# Replacements in a nanobody against a ParE-like toxin domain

The starting design is a 123-residue nanobody modelled against a ParE-like toxin domain-containing protein from Vibrionaceae.

Starting design: DVQLVESGGGLVQPGGSLRLSCAASGFTSSWEGIGWFRQAPGKEREFIGAIVWSGGLTFYAISEKGRFTISRDNSKNTLYLQMNSLRPEDTAVYYCAKSDSPPSDDPSDVDYWGQGTLVTVSS

Target: MGKHLSIKIGNLPRTFKKSLSGMPPEIAKKARNITQQIASGTPTGEFEAKRLTINRKVLSFKIGSRYRMLMAETPNGIEPWMCCSHEDYNKIYMRISTS

In silico complex, binder last:
Amino acid sequence: MGKHLSIKIGNLPRTFKKSLSGMPPEIAKKARNITQQIASGTPTGEFEAKRLTINRKVLSFKIGSRYRMLMAETPNGIEPWMCCSHEDYNKIYMRISTS
Amino acid sequence: DVQLVESGGGLVQPGGSLRLSCAASGFTSSWEGIGWFRQAPGKEREFIGAIVWSGGLTFYAISEKGRFTISRDNSKNTLYLQMNSLRPEDTAVYYCAKSDSPPSDDPSDVDYWGQGTLVTVSS
């Protein structure tokens, strides 16, 4: 489990921010809040992050009952990847290669 | 200074295989996404798959998972696309693509494109 973000909160990846703009405002706010706290040093376990069985470099965060946020563990730390609905998450899960 | 140069395209018979290469340079961090798109005549660019350059995460279009494999040579700055069981509908210009972001299947998220390499699948 990675312990820190690989980038500063002011430099979040463009594609991650784009995924948030497609979410309901309350979901986007929660996702940003979790990301900010992780960037400030809060361990991912505080948010009940789960590593995917098919690829343990991917962390999944439940956001409300119907949304997920994904982050990827890299050698440089954790990078925010995307926020998506649970329906889209199921399709994305099938597209990730096993580690 | 990012440079992407594809090679390996050509004519191949249906059912055949082909490996494309992308010589890649100019990366500034390990979190950058690099991958492959293709564009058939009259169609929009279509995502095939991508990796995080540092490794650990590979992400495919669902239709191509199983036939196409993306890999990177650890000792080289080269990305590969291994294509198996080729069909006439795989005929397209194949592009290497890089973003300053994690992998995305949206062409509008690509920051750098190669010039492309043509693959023709025909008897």
């Amino acid at each position: 489990m990675g312990k820190h973000l690989s980038i500063k909160i002011g430099n979040l990846p463009r594609t991650f921010k784009k995924s948030l703009s497609g979410m309901p405002p309350e979901i986007a706010k929660k996702a940003r809040n979790i990301t900010q706290q992780i960037a400030s040093g809060t361990p991912t376990g505080e948010f009940e992050a789960k590593r995917l069985t098919i690829n343990r470099k991917v962390l999944s965060f439940k956001i409300g009952s119907r949304y997920r946020m994904l982050m990827a563990e890299t050698p440089n730390g954790i990078e925010p990847w995307m926020c998506c609905s649970h329906e889209d998450y199921n399709k994305i899960y099938m597209r990730i290669s096993t580690s | 200074d990012v440079q992407l140069v594809e090679s390996g395209g050509g004519l191949v018979q249906p059912g055949g295989s082909l490996r494309l290469s992308c010589a890649a340079s100019g990366f500034t961090s390990s979190w950058e996404g690099i991958g492959w798109f293709r564009q058939a005549p009259g169609k929009e660019r279509e995502f095939i798959g991508a990796i995080v350059w540092s490794g650990g995460l590979t992400f495919y279009a669902i239709s191509e998972k199983g036939r196409f494999t993306i890999s990177r040579d650890n000792s080289k700055n080269t990305l590969y696309l291994q294509m198996n069981s080729l069909r006439p509908e795989d005929t397209a210009v194949y592009y290497c693509a890089k973003s300053d972001s994690p992998p995305s299947d949206d062409p509008s998220d690509v920051d750098y494109w190669g010039q492309g390499t043509l693959v023709t699948v025909s008897s």

Numbering is sequential along each chain. The binder's CDR1 lies by target Asn76 and Glu79, while CDR2 and the adjoining framework meet target Trp81 and the stretch from Met94 to Ser97. CDR3 sets prolines beside Trp81 and aspartates opposite target Arg14, Lys18 and Arg95.

All structures and outcomes here are computed, not measured. Each mutant is compared with the parent sequence, meaning the best design so far.

## S101D

Should S101D be a priority when choosing binders to make? No, predicted binding falls. Binder Ser101 rests against target Thr15, but the mutant cannot be placed reliably, so contacts do not explain the drop.

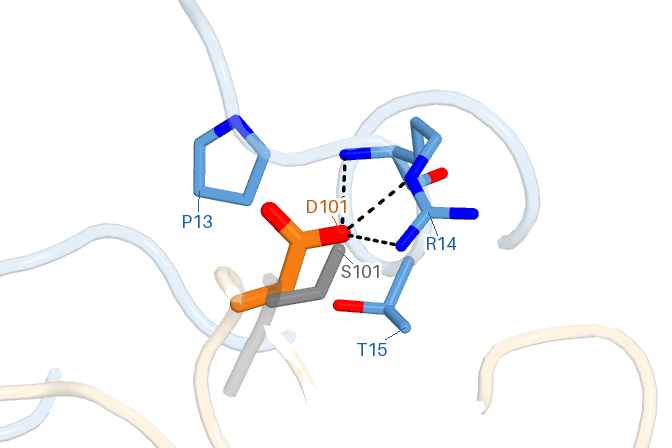
S101D near target Pro13, Arg14 and Thr15, with the old side chain gray, the new one orange and target residues blue. These views use one predicted model apiece and draw its polar contacts as dashes; the description keeps to bonds found in a majority of the models.

## S101Y

In which direction, if any, does S101Y move binding? Sharply downward, in the prediction. No dependable pose emerges. A tyrosine ring may be too bulky for the space serine occupies beside target Thr15.

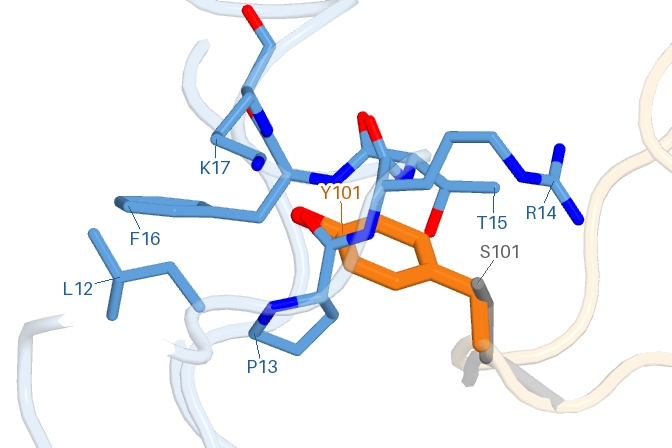
S101Y laid onto the parent's pose, beside target residues Leu12 to Lys17.

## F59T

With F59T, does the binder hold the target any differently? Yes, its predicted hold is far weaker. Binder Phe59 lies against target Trp81 and Arg95. The mutant's placement is uncertain, but small, polar threonine probably cannot span those large side chains as a ring does.

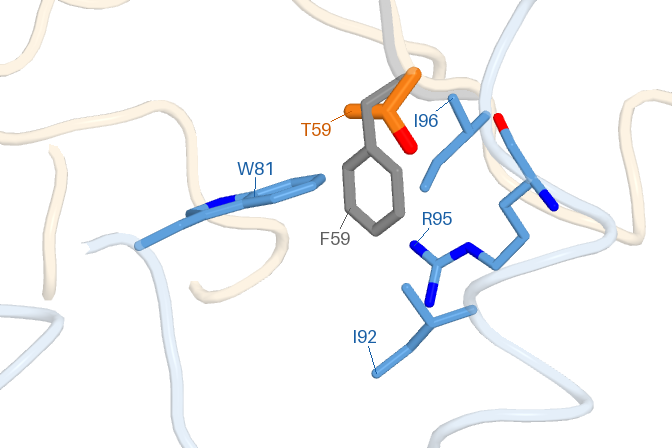
F59T laid onto the parent's pose, with target Trp81, Ile92, Arg95 and Ile96.

## D109P

Is D109P better, worse or the same as the parent sequence? Far worse in predicted binding. Binder Asp109 forms salt bridges with target Arg14 and Lys18, touches Thr15, and hydrogen-bonds to Arg14 through its backbone. The mutant has no trustworthy pose; proline's rigid ring may distort this part of CDR3.

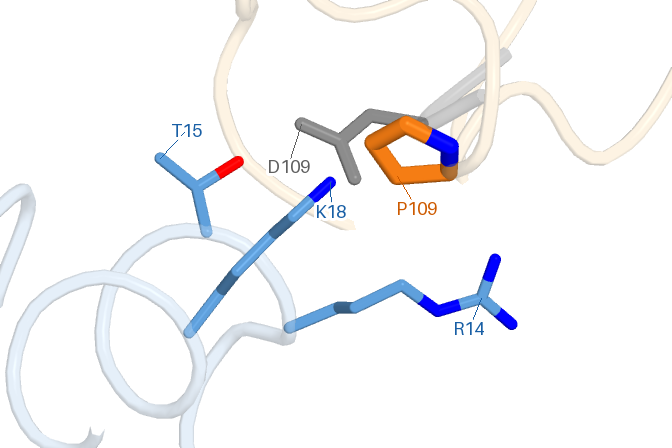
D109P with target Arg14, Thr15 and Lys18.

## V52F

Does V52F do anything to binding? Yes, it greatly strengthens predicted binding. In CDR2, Val52 makes no lasting target contact, whereas phenylalanine reaches target Ala72 and Trp81. Binder Leu57 also gains contact with target Val58. The ring likely fills a hydrophobic gap that valine leaves open. V52F joins the parent sequence.

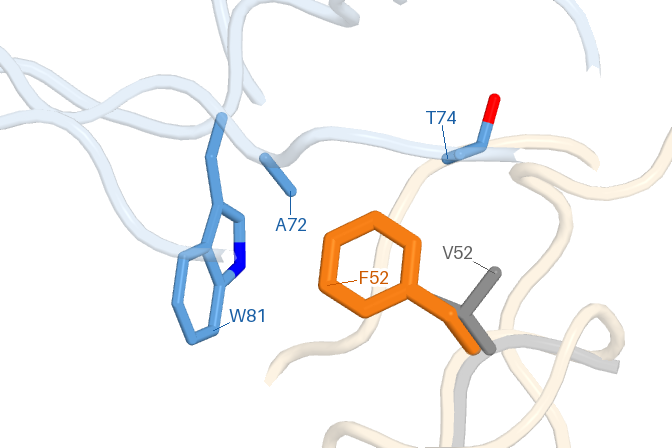
V52F with target Ala72, Thr74 and Trp81.

## S101K, P102T, P103M and D111F

Does the mutant combining S101K, P102T, P103M and D111F deserve priority? No, predicted binding falls steeply. In the parent's CDR3, Ser101 hydrogen-bonds to the backbone of target Arg14 and Thr15, and Pro102 nestles among target Pro13, Glu79 and Trp81. Binder Pro103 makes a backbone hydrogen bond to Trp81, and binder Asp111 pairs with Arg14.

The mutant cannot be positioned with confidence. Losing both prolines may loosen the loop, and a more positive charge may suit Arg14 poorly, but no single replacement can be blamed.

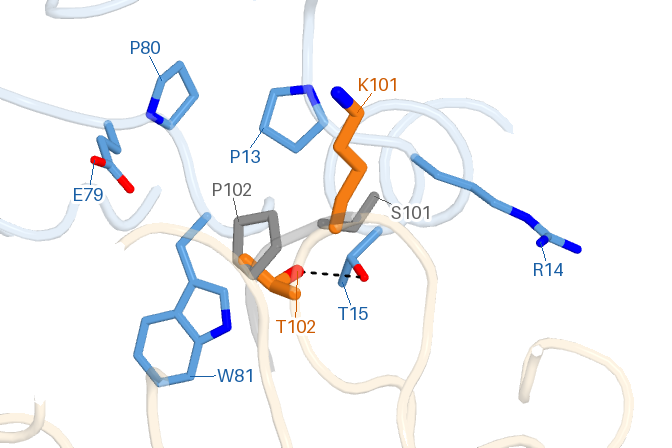
P102T and S101K with target Pro13, Arg14, Thr15, Glu79 and Trp81.

## P102I

Which way, if either, does binding go with P102I? Far downward, as modelled. Isoleucine keeps proline's contacts with target Pro13 and Trp81, loses Glu79, and adds Thr15 and Phe16. Binder Ser99 and Ser101 gain contacts with target Arg14, but binder Pro103 loses its backbone hydrogen bond to Trp81. The loop shape that proline supports seems to matter more than the added contacts.

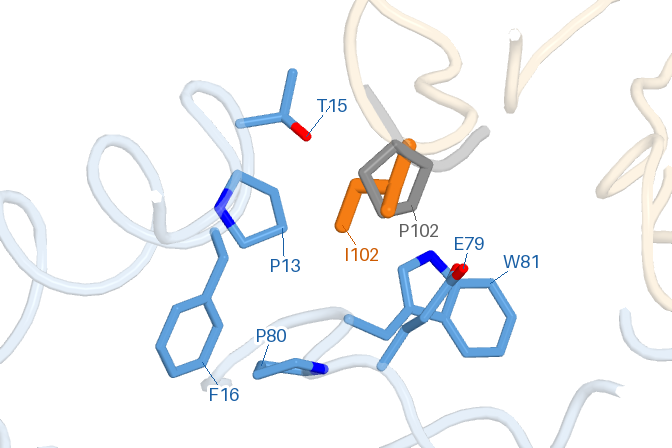
P102I with target Pro13, Thr15, Phe16, Glu79 and Trp81.

## W31I

Does swapping in W31I change the binder's hold? Not really; the predicted hold is about the same. In CDR1, Trp31 touches target Ile7 and Glu79. Isoleucine keeps only Glu79, which binder Phe52 now also reaches. The large indole appears dispensable, but the parent sequence stays as it is.

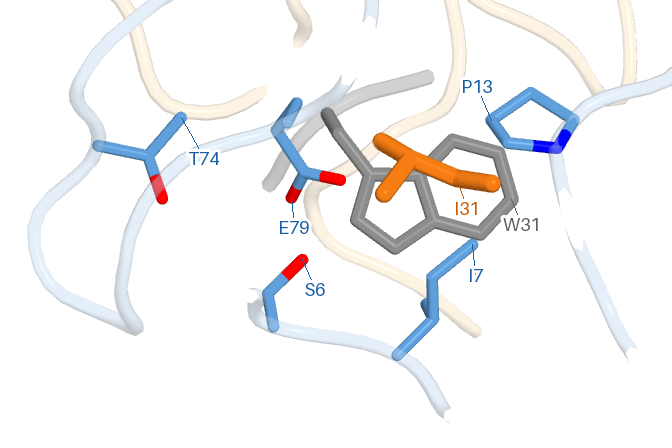
W31I with target Ile7, Pro13 and Glu79.

## F52R

Does F52R bind better than the parent sequence, worse or the same? Far worse, the prediction says. Binder Phe52 sits against target Ala72 and Trp81, while the arginine mutant finds no reliable placement. Burying a charge on this nonpolar patch is probably costly.

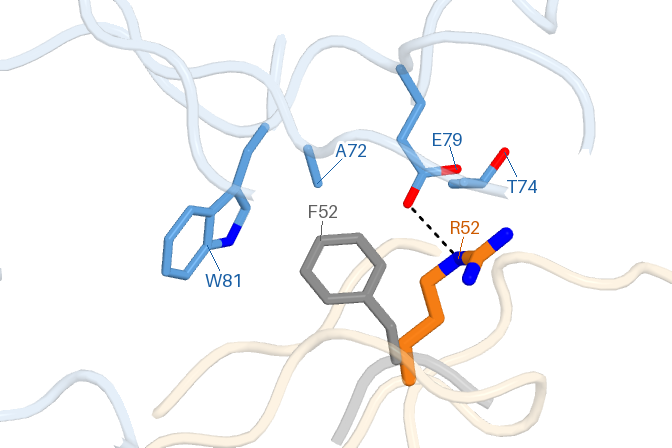
F52R with target Ala72, Thr74, Glu79 and Trp81.

## D105E

Does D105E affect binding at all? Yes, it weakens predicted binding. In CDR3, Asp105 both lies against target Arg95 and forms a salt bridge with it. Glutamate keeps only the salt bridge, suggesting that its extra length spoils a close fit.

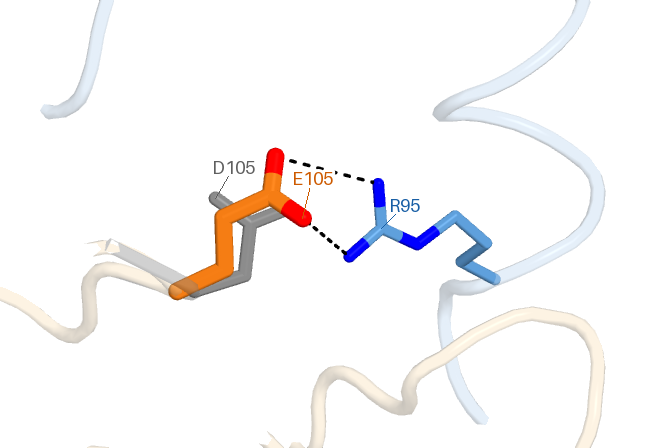
D105E with target Arg95.

## L57I

Should L57I move up the list of binders to make? Yes, predicted binding rises. In the parent's CDR2, Leu57 touches target Val58. Isoleucine keeps that contact and adds target Lys57, Ala72 and Trp81. The two side chains are the same size, so branching nearer the backbone probably fits this surface better. L57I is carried forward.

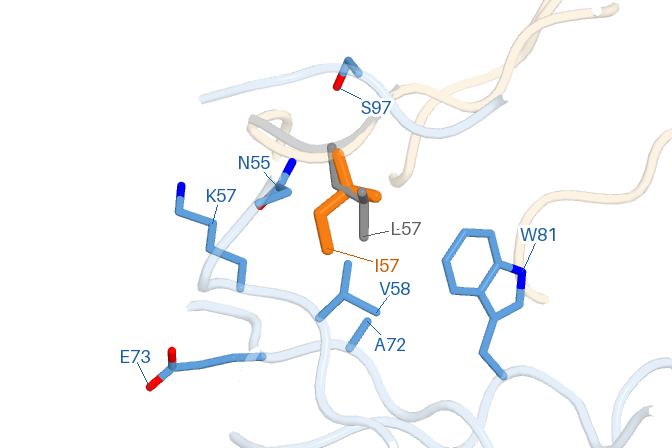
L57I with target Lys57, Val58, Ala72 and Trp81.

## W31H, G33S, I34V and S101D

Together, do W31H, G33S, I34V and S101D shift binding in either direction? Upward: predicted binding improves. Binder His31 keeps tryptophan's contacts with target Ile7 and Glu79, while CDR1 positions 33 and 34 make no stable target contact before or after. Binder Asp101 gives up serine's hydrogen bond to the target's Thr15 backbone but keeps the one to Arg14. It also lies along Pro13 through Thr15 and forms a salt bridge with Arg14.

Elsewhere, binder Pro103 settles against target Trp81, and binder Ser30 trades hydrogen bonds to target Thr74 and Asn76 for simple contact with Asn76. The new salt bridge may help, but S101D alone ranks worse in the starting design, so no single replacement earns the credit. All four enter the parent sequence.

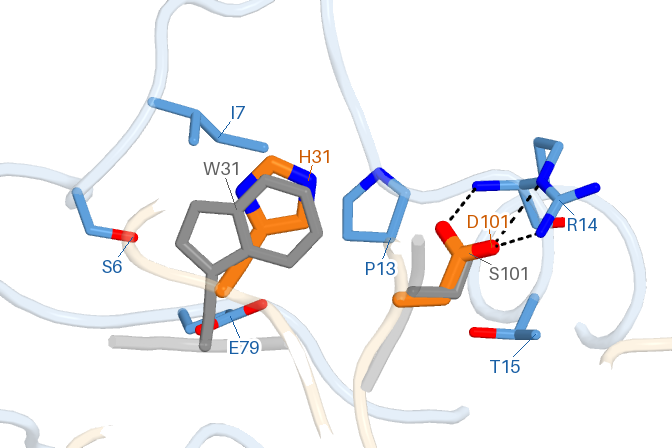
S101D and W31H with target Ile7, Pro13, Arg14, Thr15 and Glu79.

## S108E

Does the S108E mutant grip the target any differently? Not really; modelled binding is much as before. Binder Ser108 only grazes target Lys18, and glutamate makes no persistent contact, so the added charge apparently finds no partner. The replacement is not kept.

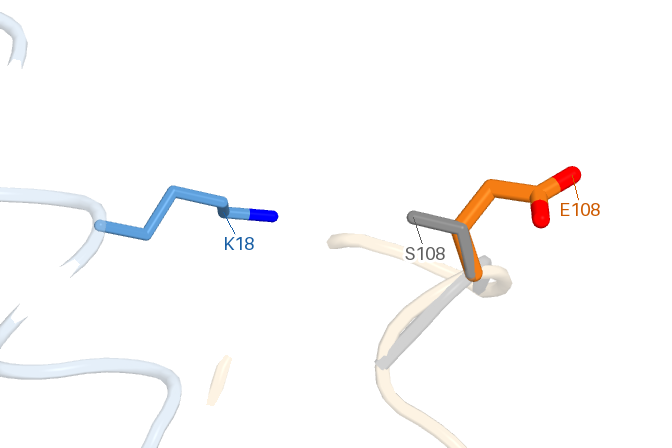
S108E with target Lys18.

## D109L

Is D109L better, worse or the same for binding? About the same, as computed. Leucine loses aspartate's salt bridge with target Lys18, but keeps the backbone hydrogen bond to Arg14 and leans on Arg14 and Thr15. Binder Phe59 gains contact with target Ile96, while binder Asp101 loses its contact with Thr15. The charge looks replaceable, which suggests that the earlier proline's problem is backbone shape. Asp109 stays.

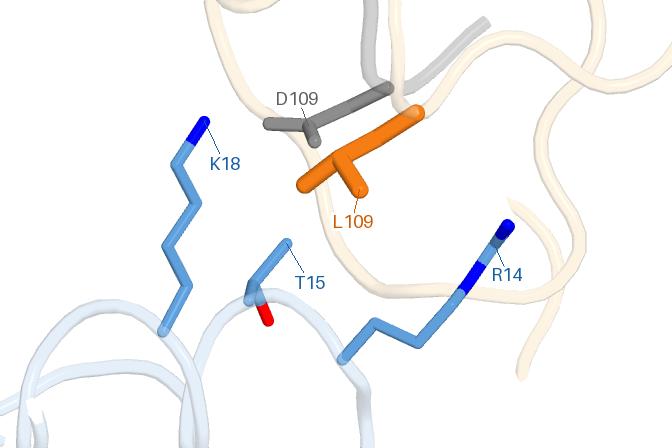
D109L with target Arg14, Thr15 and Lys18.

## S30Y, S54H, F59A and P102Y

Do S30Y, S54H, F59A and P102Y together do anything to binding? Yes, they are predicted to weaken it greatly. In the parent sequence, Ser30 touches target Asn76, and Ser54 skims target Thr74 through Asn76. Binder Phe59 meets target Trp81, Ile92 and Arg95, and binder Pro102 meets target Pro13, Glu79 and Trp81. The mutant's pose is unresolved. Earlier single replacements make positions 59 and 102 plausible causes, though neither is isolated here.

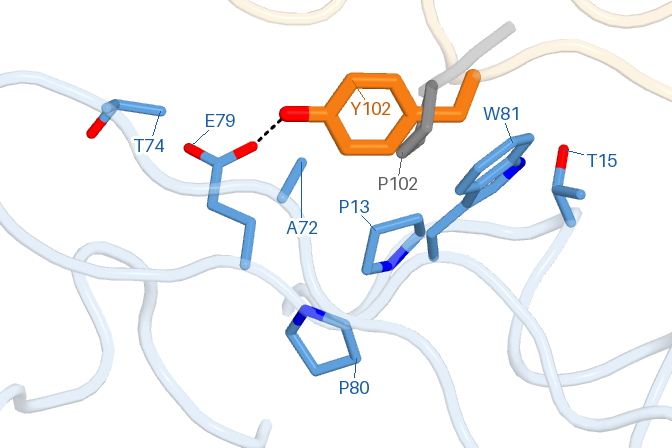
P102Y with target Pro13, Thr15, Glu79 and Trp81.

## S104P

Is S104P worth prioritizing? No, expected binding drops sharply. At this CDR3 position, serine and proline alike only brush target Thr15. Binder His31 gains contact with target Pro13, and binder Phe59 with target Ile96, but the backbone hydrogen bond from binder Pro103 to target Trp81 disappears. A third consecutive proline may bend the loop out of alignment. Ser104 stays.

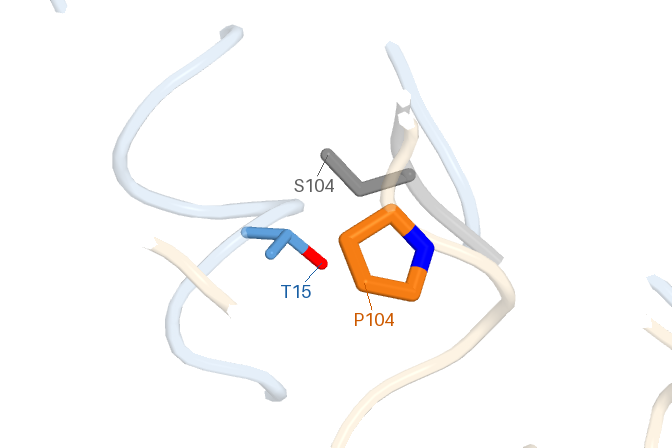
S104P with target Thr15.

## The resulting design

The best design overall carries W31H, G33S, I34V, V52F, L57I and S101D. Its interface is modelled with confidence, and its predicted binding is far better than the starting design's.

Final sequence: DVQLVESGGGLVQPGGSLRLSCAASGFTSSHESVGWFRQAPGKEREFIGAIFWSGGITFYAISEKGRFTISRDNSKNTLYLQMNSLRPEDTAVYYCAKSDDPPSDDPSDVDYWGQGTLVTVSS

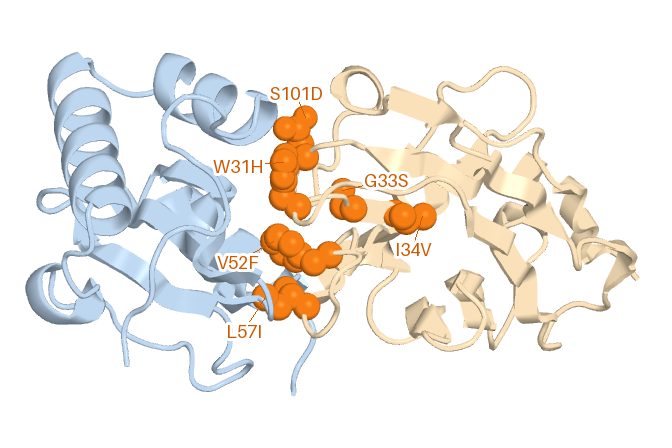
The whole final complex, with the target pale blue, the binder pale orange and side chains that differ from the start as orange spheres.

## What this target wants from a binder

The predictions favor surrounding target Trp81 with well-fitted nonpolar side chains: phenylalanine at binder positions 52 and 59, isoleucine at 57 and proline at 102. They also favor a CDR3 shape that preserves the backbone hydrogen bond from Pro103 to Trp81.

Toward target Arg14, Lys18 and Arg95, the favored design presents aspartates at 101, 105, 106, 109 and 111. Aspartate outranks glutamate at 105, leucine serves about equally at 109, and Asp101 is supported only alongside its companion replacements. Binder Thr58, Tyr60 and Lys65 hydrogen-bond to the target backbone from Met94 to Ser97, though no mutant tests them.

Binder positions 31 and 108 tolerate the replacements tried. The predictions argue against arginine at 52, a small side chain at 59, a bulky one at 101, replacing Pro102, and adding proline at 104 or 109.